Interviewer: The target is the heat shock protein HslJ from Marinimicrobium: MRRTMRAFKTLALMALALSAVTACQSFRTAAEQQSGPSLSEFQGSWRVVALSGDELDSSSHAFVEFSEPPRLTGNGGCNRFFGVYQYDESGLRIDSSLGSTRMACAAPVMAQEARMFELLPQAIAVQLTGSDVLVLKDADGTELLRATRQP

The starting nanobody, numbered sequentially, is: QVQLQESGGGLVQAGGSLRLSCAASGNTFYIVVMGWYRQAPGKERELVASIFIDGVTEYADSVKGRFTISRDNAKNTVYLQMNSLKPEDTAVYYCAAKDLSARLLLFDRPSDVQYWGQGTQVTVSS

The two are predicted to dock like this:
Amino acid sequence: MRRTMRAFKTLALMALALSAVTACQSFRTAAEQQSGPSLSEFQGSWRVVALSGDELDSSSHAFVEFSEPPRLTGNGGCNRFFGVYQYDESGLRIDSSLGSTRMACAAPVMAQEARMFELLPQAIAVQLTGSDVLVLKDADGTELLRATRQP
Amino acid sequence: QVQLQESGGGLVQAGGSLRLSCAASGNTFYIVVMGWYRQAPGKERELVASIFIDGVTEYADSVKGRFTISRDNAKNTVYLQMNSLKPEDTAVYYCAAKDLSARLLLFDRPSDVQYWGQGTQVTVSS
């Protein structure tokens, strides 16, 4: 009876120690995968090619431009727009108060533009693939906008 | 608030050139468009040229090819280079601006302007 109880206690302590090490490794891996580009790497003009995974027509002229902070400019496909952004260790923030011109275009173009203006302020994270593909993501890691660098 | 200070007006002979400057001060990082209006004696104030922070420019037909608007972002300053001046260009020239608080960013009428300078006289003699 005394020898069997000591062996069981020793095995239980080793199992608990292994479980704690595994949990710490999982936290480290998740934290290390959340890095974004530097400001200088993603500044520039970006032609929008998809909104929430829905690809835009290749004739679309929608784009965003990240200039020196806080200046955000672009075109939603019909209207030029202007906003304020910040980018730091906490990620991307775009002020929800976007200003725009007030041109009328065909209804599908206007709907696309309204969608883009709704999505932009939700962006928290920036991802670059090479130097040429920009993805803006929300807090959950969901793709909001995909764009390609333009000259 | 934004304050606009013009300079560079004066008397010039027809065919001559002038360069107007307008420096913005105050809470200027929200300015999205700056430009120049002018008012000749007995006439309404009219848009001469505008420039948005995205670089898009507009000109009155009467000045196209003769006047050039430009912006120095580092100095919060807009310039109007006026070449081939005519007696008809004689007016008080007003710097004008609008910031992002307006949301609707039209700038082709005086009622669209949010901030005015004090004006600078340009006189073109024959």

Designer: Every structure and binding change here is a computational prediction, not an observation.

Interviewer: Does binding rise after F52I, in the binder's CDR2?

Designer: No, it is predicted to fall sharply. F52 lies against the target's strand residues R80 and F82, and with isoleucine the model cannot place the binder reliably. A flat ring probably suits those neighbours better than a branched chain.

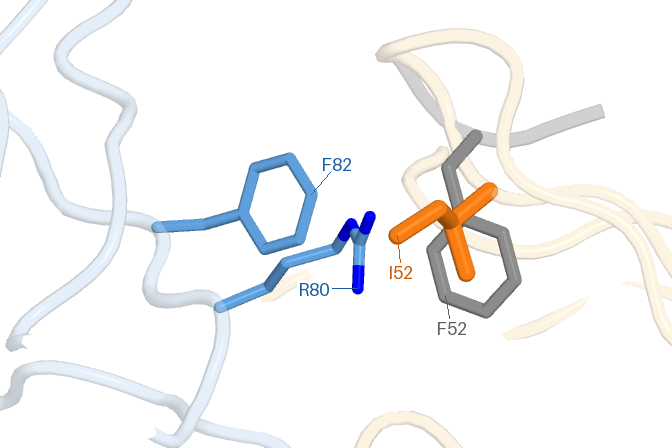
F52I beside target R80 and F82, with the old side chain gray, the new one orange and target residues blue. The close-ups each come from a single predicted structure, whose polar contacts are dashed; the discussion ignores those that don't recur across predictions.

Interviewer: Does L100G, in CDR3, weaken or strengthen the grip?

Designer: It weakens the predicted grip greatly. The binder's L100 covers target F82 and G83. Glycine removes that hydrophobic cover, and no dependable pose emerges.

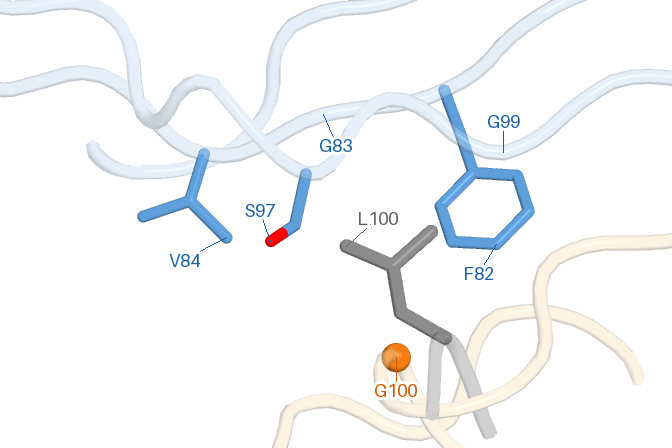
L100G near target F82 and G83.

Interviewer: Where does V32W, in CDR1, belong: stronger binder, weaker binder or no change?

Designer: Weaker binder, by prediction. V32 also touches target F82, and tryptophan leaves the binding arrangement uncertain. It may be too bulky for that space.

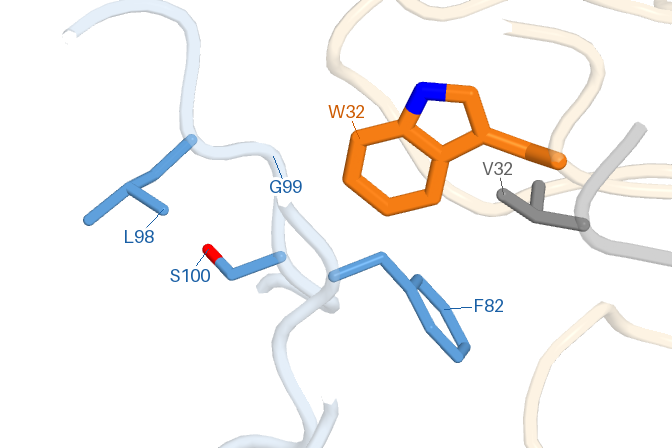
V32W near target F82, L98, G99 and S100.

Interviewer: Is F52W likely to reinforce the interaction?

Designer: Yes, the model has it greatly reinforced. The ring keeps its contact with target F82, though contact with R80 drops out here. The broader aromatic face may fit F82 better. This design becomes the current lead.

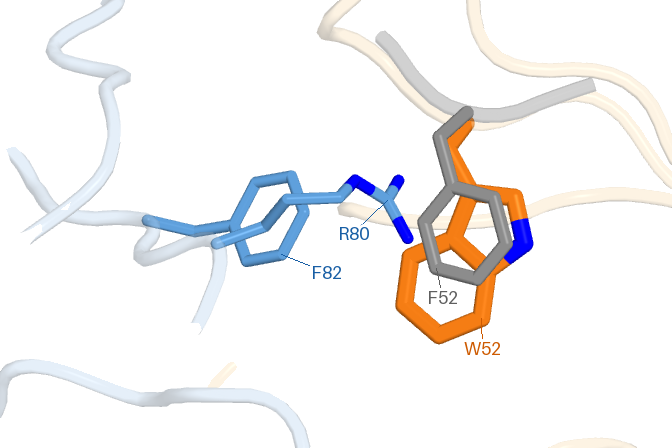
F52W beside target R80 and F82.

Interviewer: Does binding rise with Y30W/I53P?

Designer: No, computed binding falls steeply. In CDR1, W30 meets target V84 as the tyrosine did. In CDR2, P53 keeps target F82 but loses T73, which isoleucine reached. Proline may also distort the loop, but neither swap can be blamed alone.

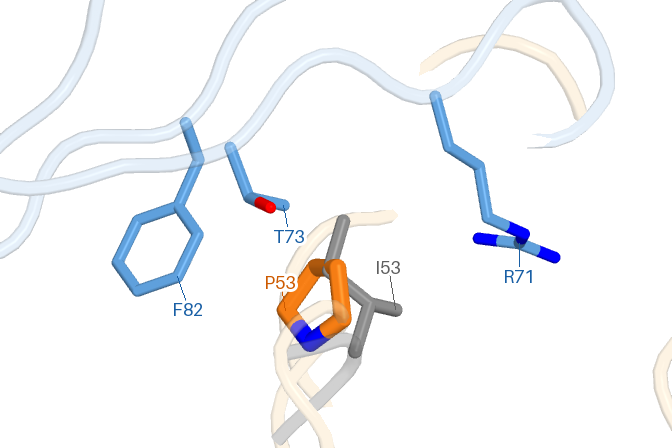
I53P near target R71, T73 and F82.

Interviewer: Does D54L loosen or tighten the hold?

Designer: It loosens the predicted hold severely. CDR2's D54 sits against target T73 and F82 and forms a salt bridge with R80. Leucine cannot pair with that positive charge, which may be why no reliable pose is found.

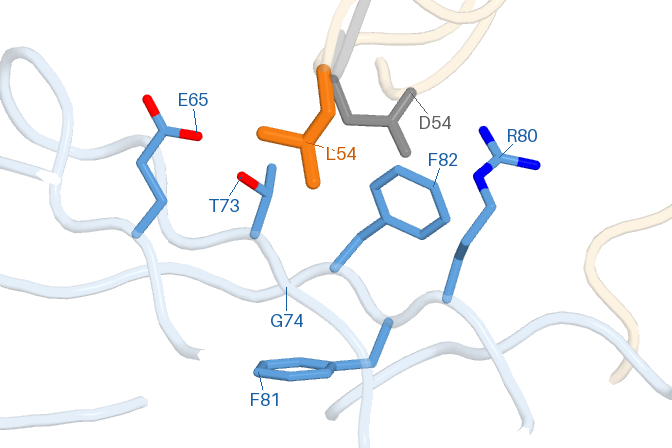
D54L, overlaid on the earlier pose, near target T73, R80 and F82.

Interviewer: Stronger, weaker or unchanged for V32G?

Designer: Much weaker in the model. Glycine loses target F82. The binder's Y30 picks up target P70, but its L100 loses G83, and its R103 and L105 lose their backbone hydrogen bonds to target S100. With tryptophan also faring poorly, position 32 seems to need a modest side chain.

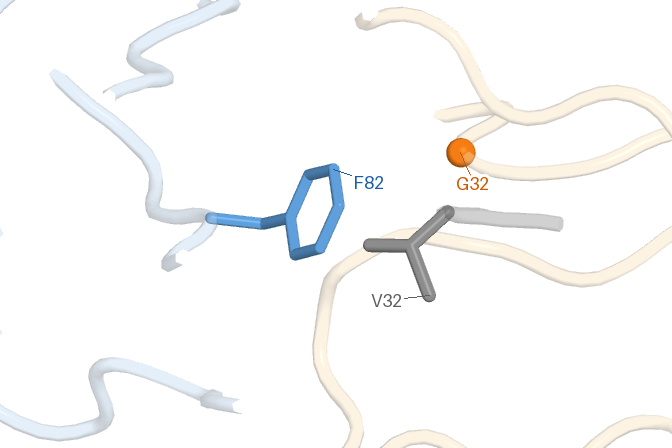
V32G beside target F82.

Interviewer: Is I53H likely to reinforce the interaction?

Designer: No, it is predicted to undermine it badly. Isoleucine's contacts with target T73 and F82 give way to an uncertain pose. A polar ring may be a poor substitute for an aliphatic chain there.

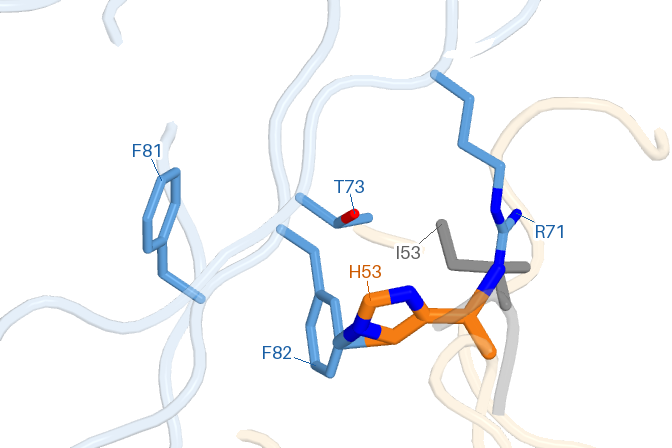
I53H near target R71, T73 and F82.

Interviewer: Does binding go up after Y30V/D54A?

Designer: No, it is expected to drop a long way, and the binder has no convincing placement. The pair removes the ring against target V84 and the charge facing target R80. That fits D54L, but the two effects cannot be separated.

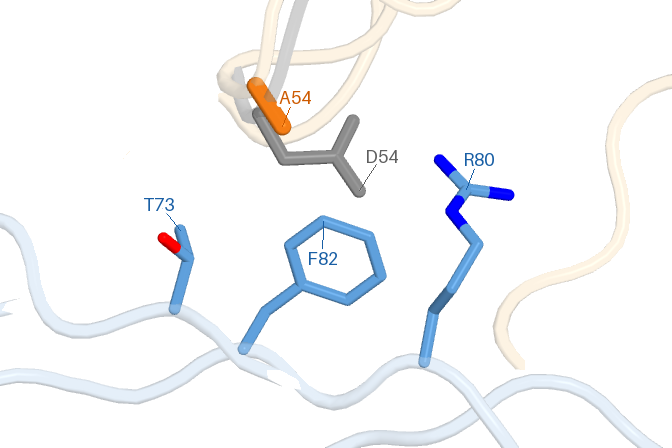
D54A, overlaid on the earlier pose, near target T73, R80 and F82.

Interviewer: Does L104I, in CDR3, weaken or strengthen the grip?

Designer: It strengthens the predicted grip. Both side chains rest against the target's loop residue R102, so the contacts don't explain the gain. I104 joins W52 in the current lead.

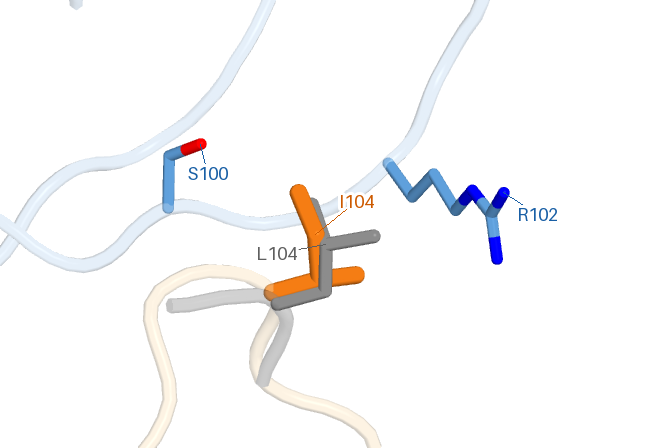
L104I near target S100 and R102.

Interviewer: How would you class K98A/D108E, both in CDR3?

Designer: As a stronger binder, computationally. Neither position touches the target steadily, before or after. The binder's L106 gains contact with target R102 while its L105 loses side-chain packing against S100, so the loop may settle differently. Both swaps carry forward, with neither singled out for credit.

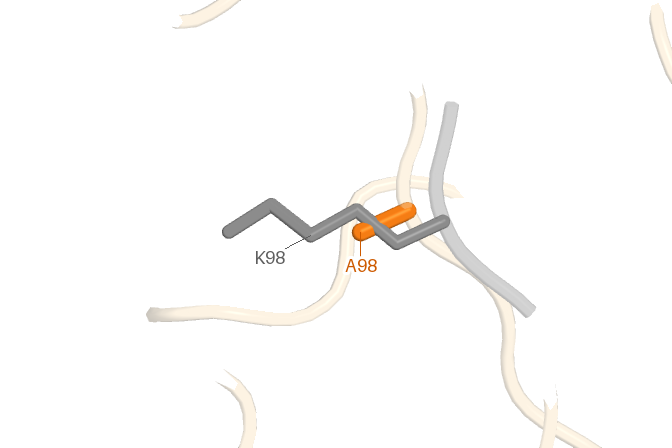
K98A, with no target residue close enough to draw.

Interviewer: Is L105G likely to reinforce the interaction?

Designer: No, the prediction is a heavy loss. CDR3's L105 lies against target F82 and G99 and shares a backbone hydrogen bond with S100. Glycine only grazes target S100, T101 and R102. The binder's L106 gains T101, but its I104 loses R102, and hydrogen bonds from Y30 to target D95 and from R103 to target S100 disappear. The leucine appears to anchor the loop.

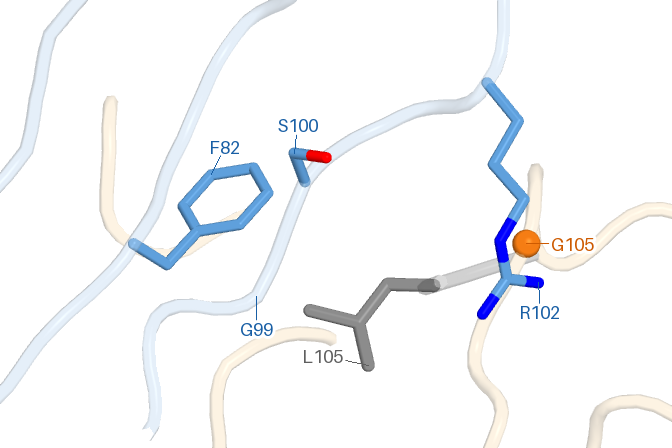
L105G near target F82, G99, S100 and R102.

Interviewer: Does binding rise after L100I?

Designer: No, modelled binding falls sharply. Isoleucine keeps target F82 and G83 and adds L98 and G99, while the binder's L106 loses target R102. More contacts need not mean a better fit. Taken with glycine, this suggests leucine's particular shape matters.

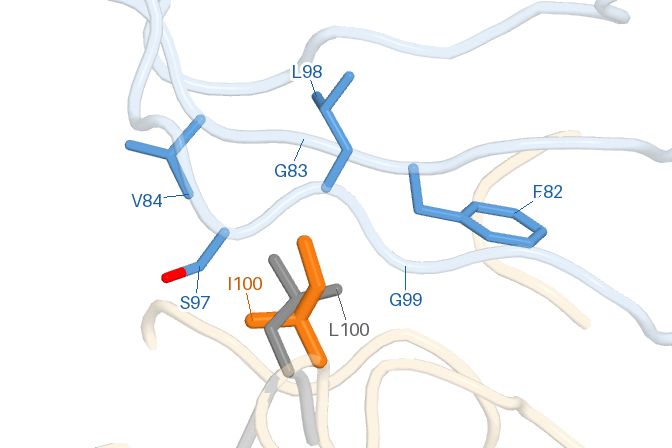
L100I near target F82, G83, L98 and G99.

Interviewer: Does I53F loosen or tighten the hold?

Designer: It loosens it greatly, by prediction. In the current lead, I53 nestles against target R71, T73 and F82, whereas phenylalanine yields no trustworthy pose. Since histidine also fares badly, shape may matter more than polarity.

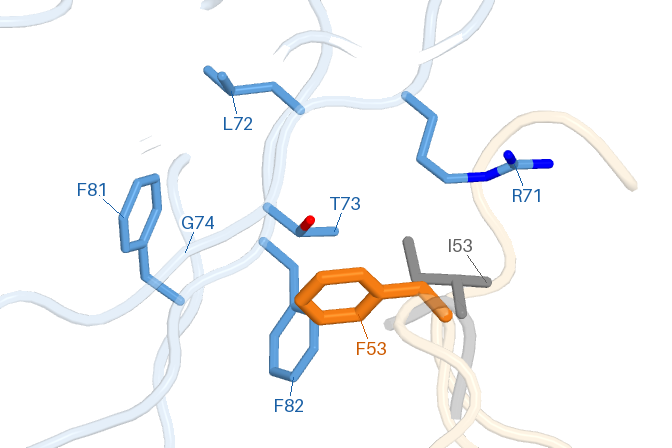
I53F, overlaid on the earlier pose, near target R71, T73 and F82.

Interviewer: Stronger, weaker or unchanged for L106G, in CDR3?

Designer: Stronger, the model predicts. Leucine lies against target R102, and glycine hardly reaches it. The binder's E108 and D112 now form salt bridges with R102, although its R109 brings a like charge close. Removing the leucine may give the acids access. This becomes the current lead.

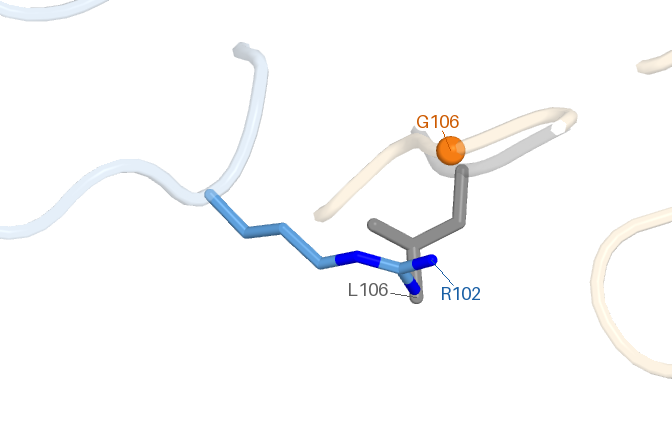
L106G beside target R102.

Interviewer: Is D112S, also in CDR3, likely to reinforce the interaction?

Designer: No, it is expected to undermine it severely. Serine lacks the charge for the salt bridge to target R102, and the pose becomes uncertain. That supports a real role for the charge pairing in the model.

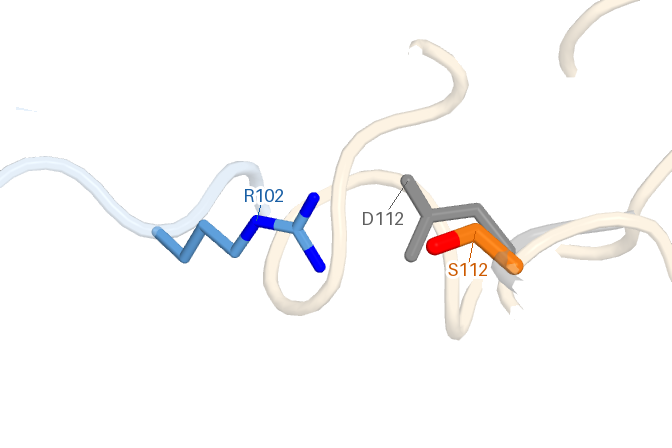
D112S, overlaid on the earlier pose, near target R102.

Interviewer: Does binding rise with D54F?

Designer: No, predicted binding drops steeply, with no settled pose. A ring might seem suited to target F82, but it sacrifices the salt bridge to R80. Every uncharged replacement tried here goes with a large loss.

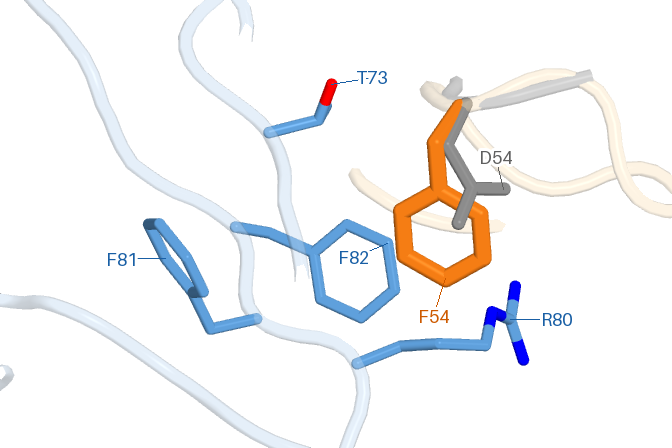
D54F, overlaid on the earlier pose, near target T73, R80 and F82.

Interviewer: Does I104L weaken or strengthen the grip?

Designer: Neither, the predicted grip is essentially unchanged. Both residues contact target R102, and the current lead keeps isoleucine. Its earlier advantage may depend on the surrounding loop, which has since changed.

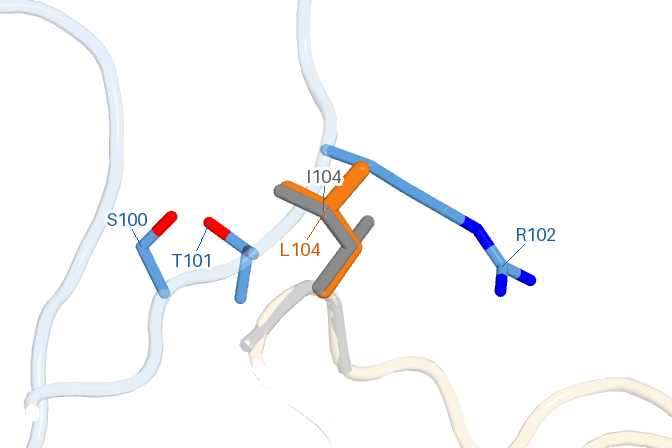
I104L near target S100, T101 and R102.

Interviewer: Which design is best overall?

Designer: The one carrying F52W/K98A/L104I/L106G/D108E, predicted to bind far better than the start, with a confidently modelled interface: QVQLQESGGGLVQAGGSLRLSCAASGNTFYIVVMGWYRQAPGKERELVASIWIDGVTEYADSVKGRFTISRDNAKNTVYLQMNSLKPEDTAVYYCAAADLSARILGFERPSDVQYWGQGTQVTVSS

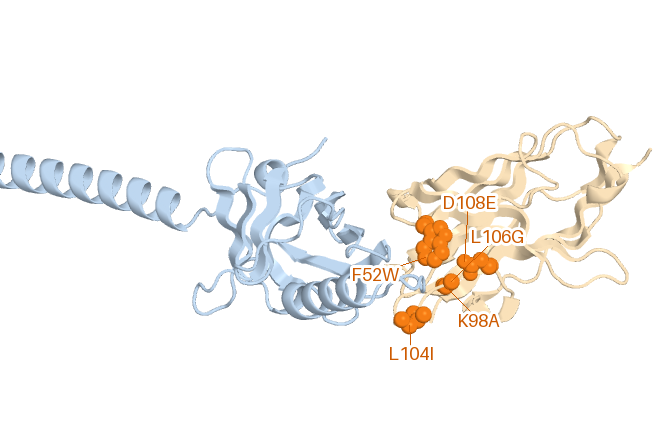
The final complex, with the target pale blue, the binder pale orange and side chains changed from the start as orange spheres.

Interviewer: What does this target want from a binder?

Designer: The predictions favor close, shape-matched packing around target F82. On the binder, that means a modest V32, a broad aromatic W52, which also reaches target R80 in the final design, and aliphatic I53 and L100. At the edge, the binder's F29, Y30 and V56 meet target P70, V84 and R80 respectively, though none is tested alone.

Along the target's loop, they favor keeping the binder's L105 and the backbone hydrogen bonds from it and R103 to target S100. Position 104 takes isoleucine or leucine. They also favor acids facing the target's arginines: D54 for R80, and D112, accompanied by E108, for R102, with glycine at binder position 106 apparently making room.

They disfavor glycine at binder positions 32, 100 and 105, tryptophan at 32, isoleucine at 52 or 100, rings at 53, and losing the negative charge at 54 or 112.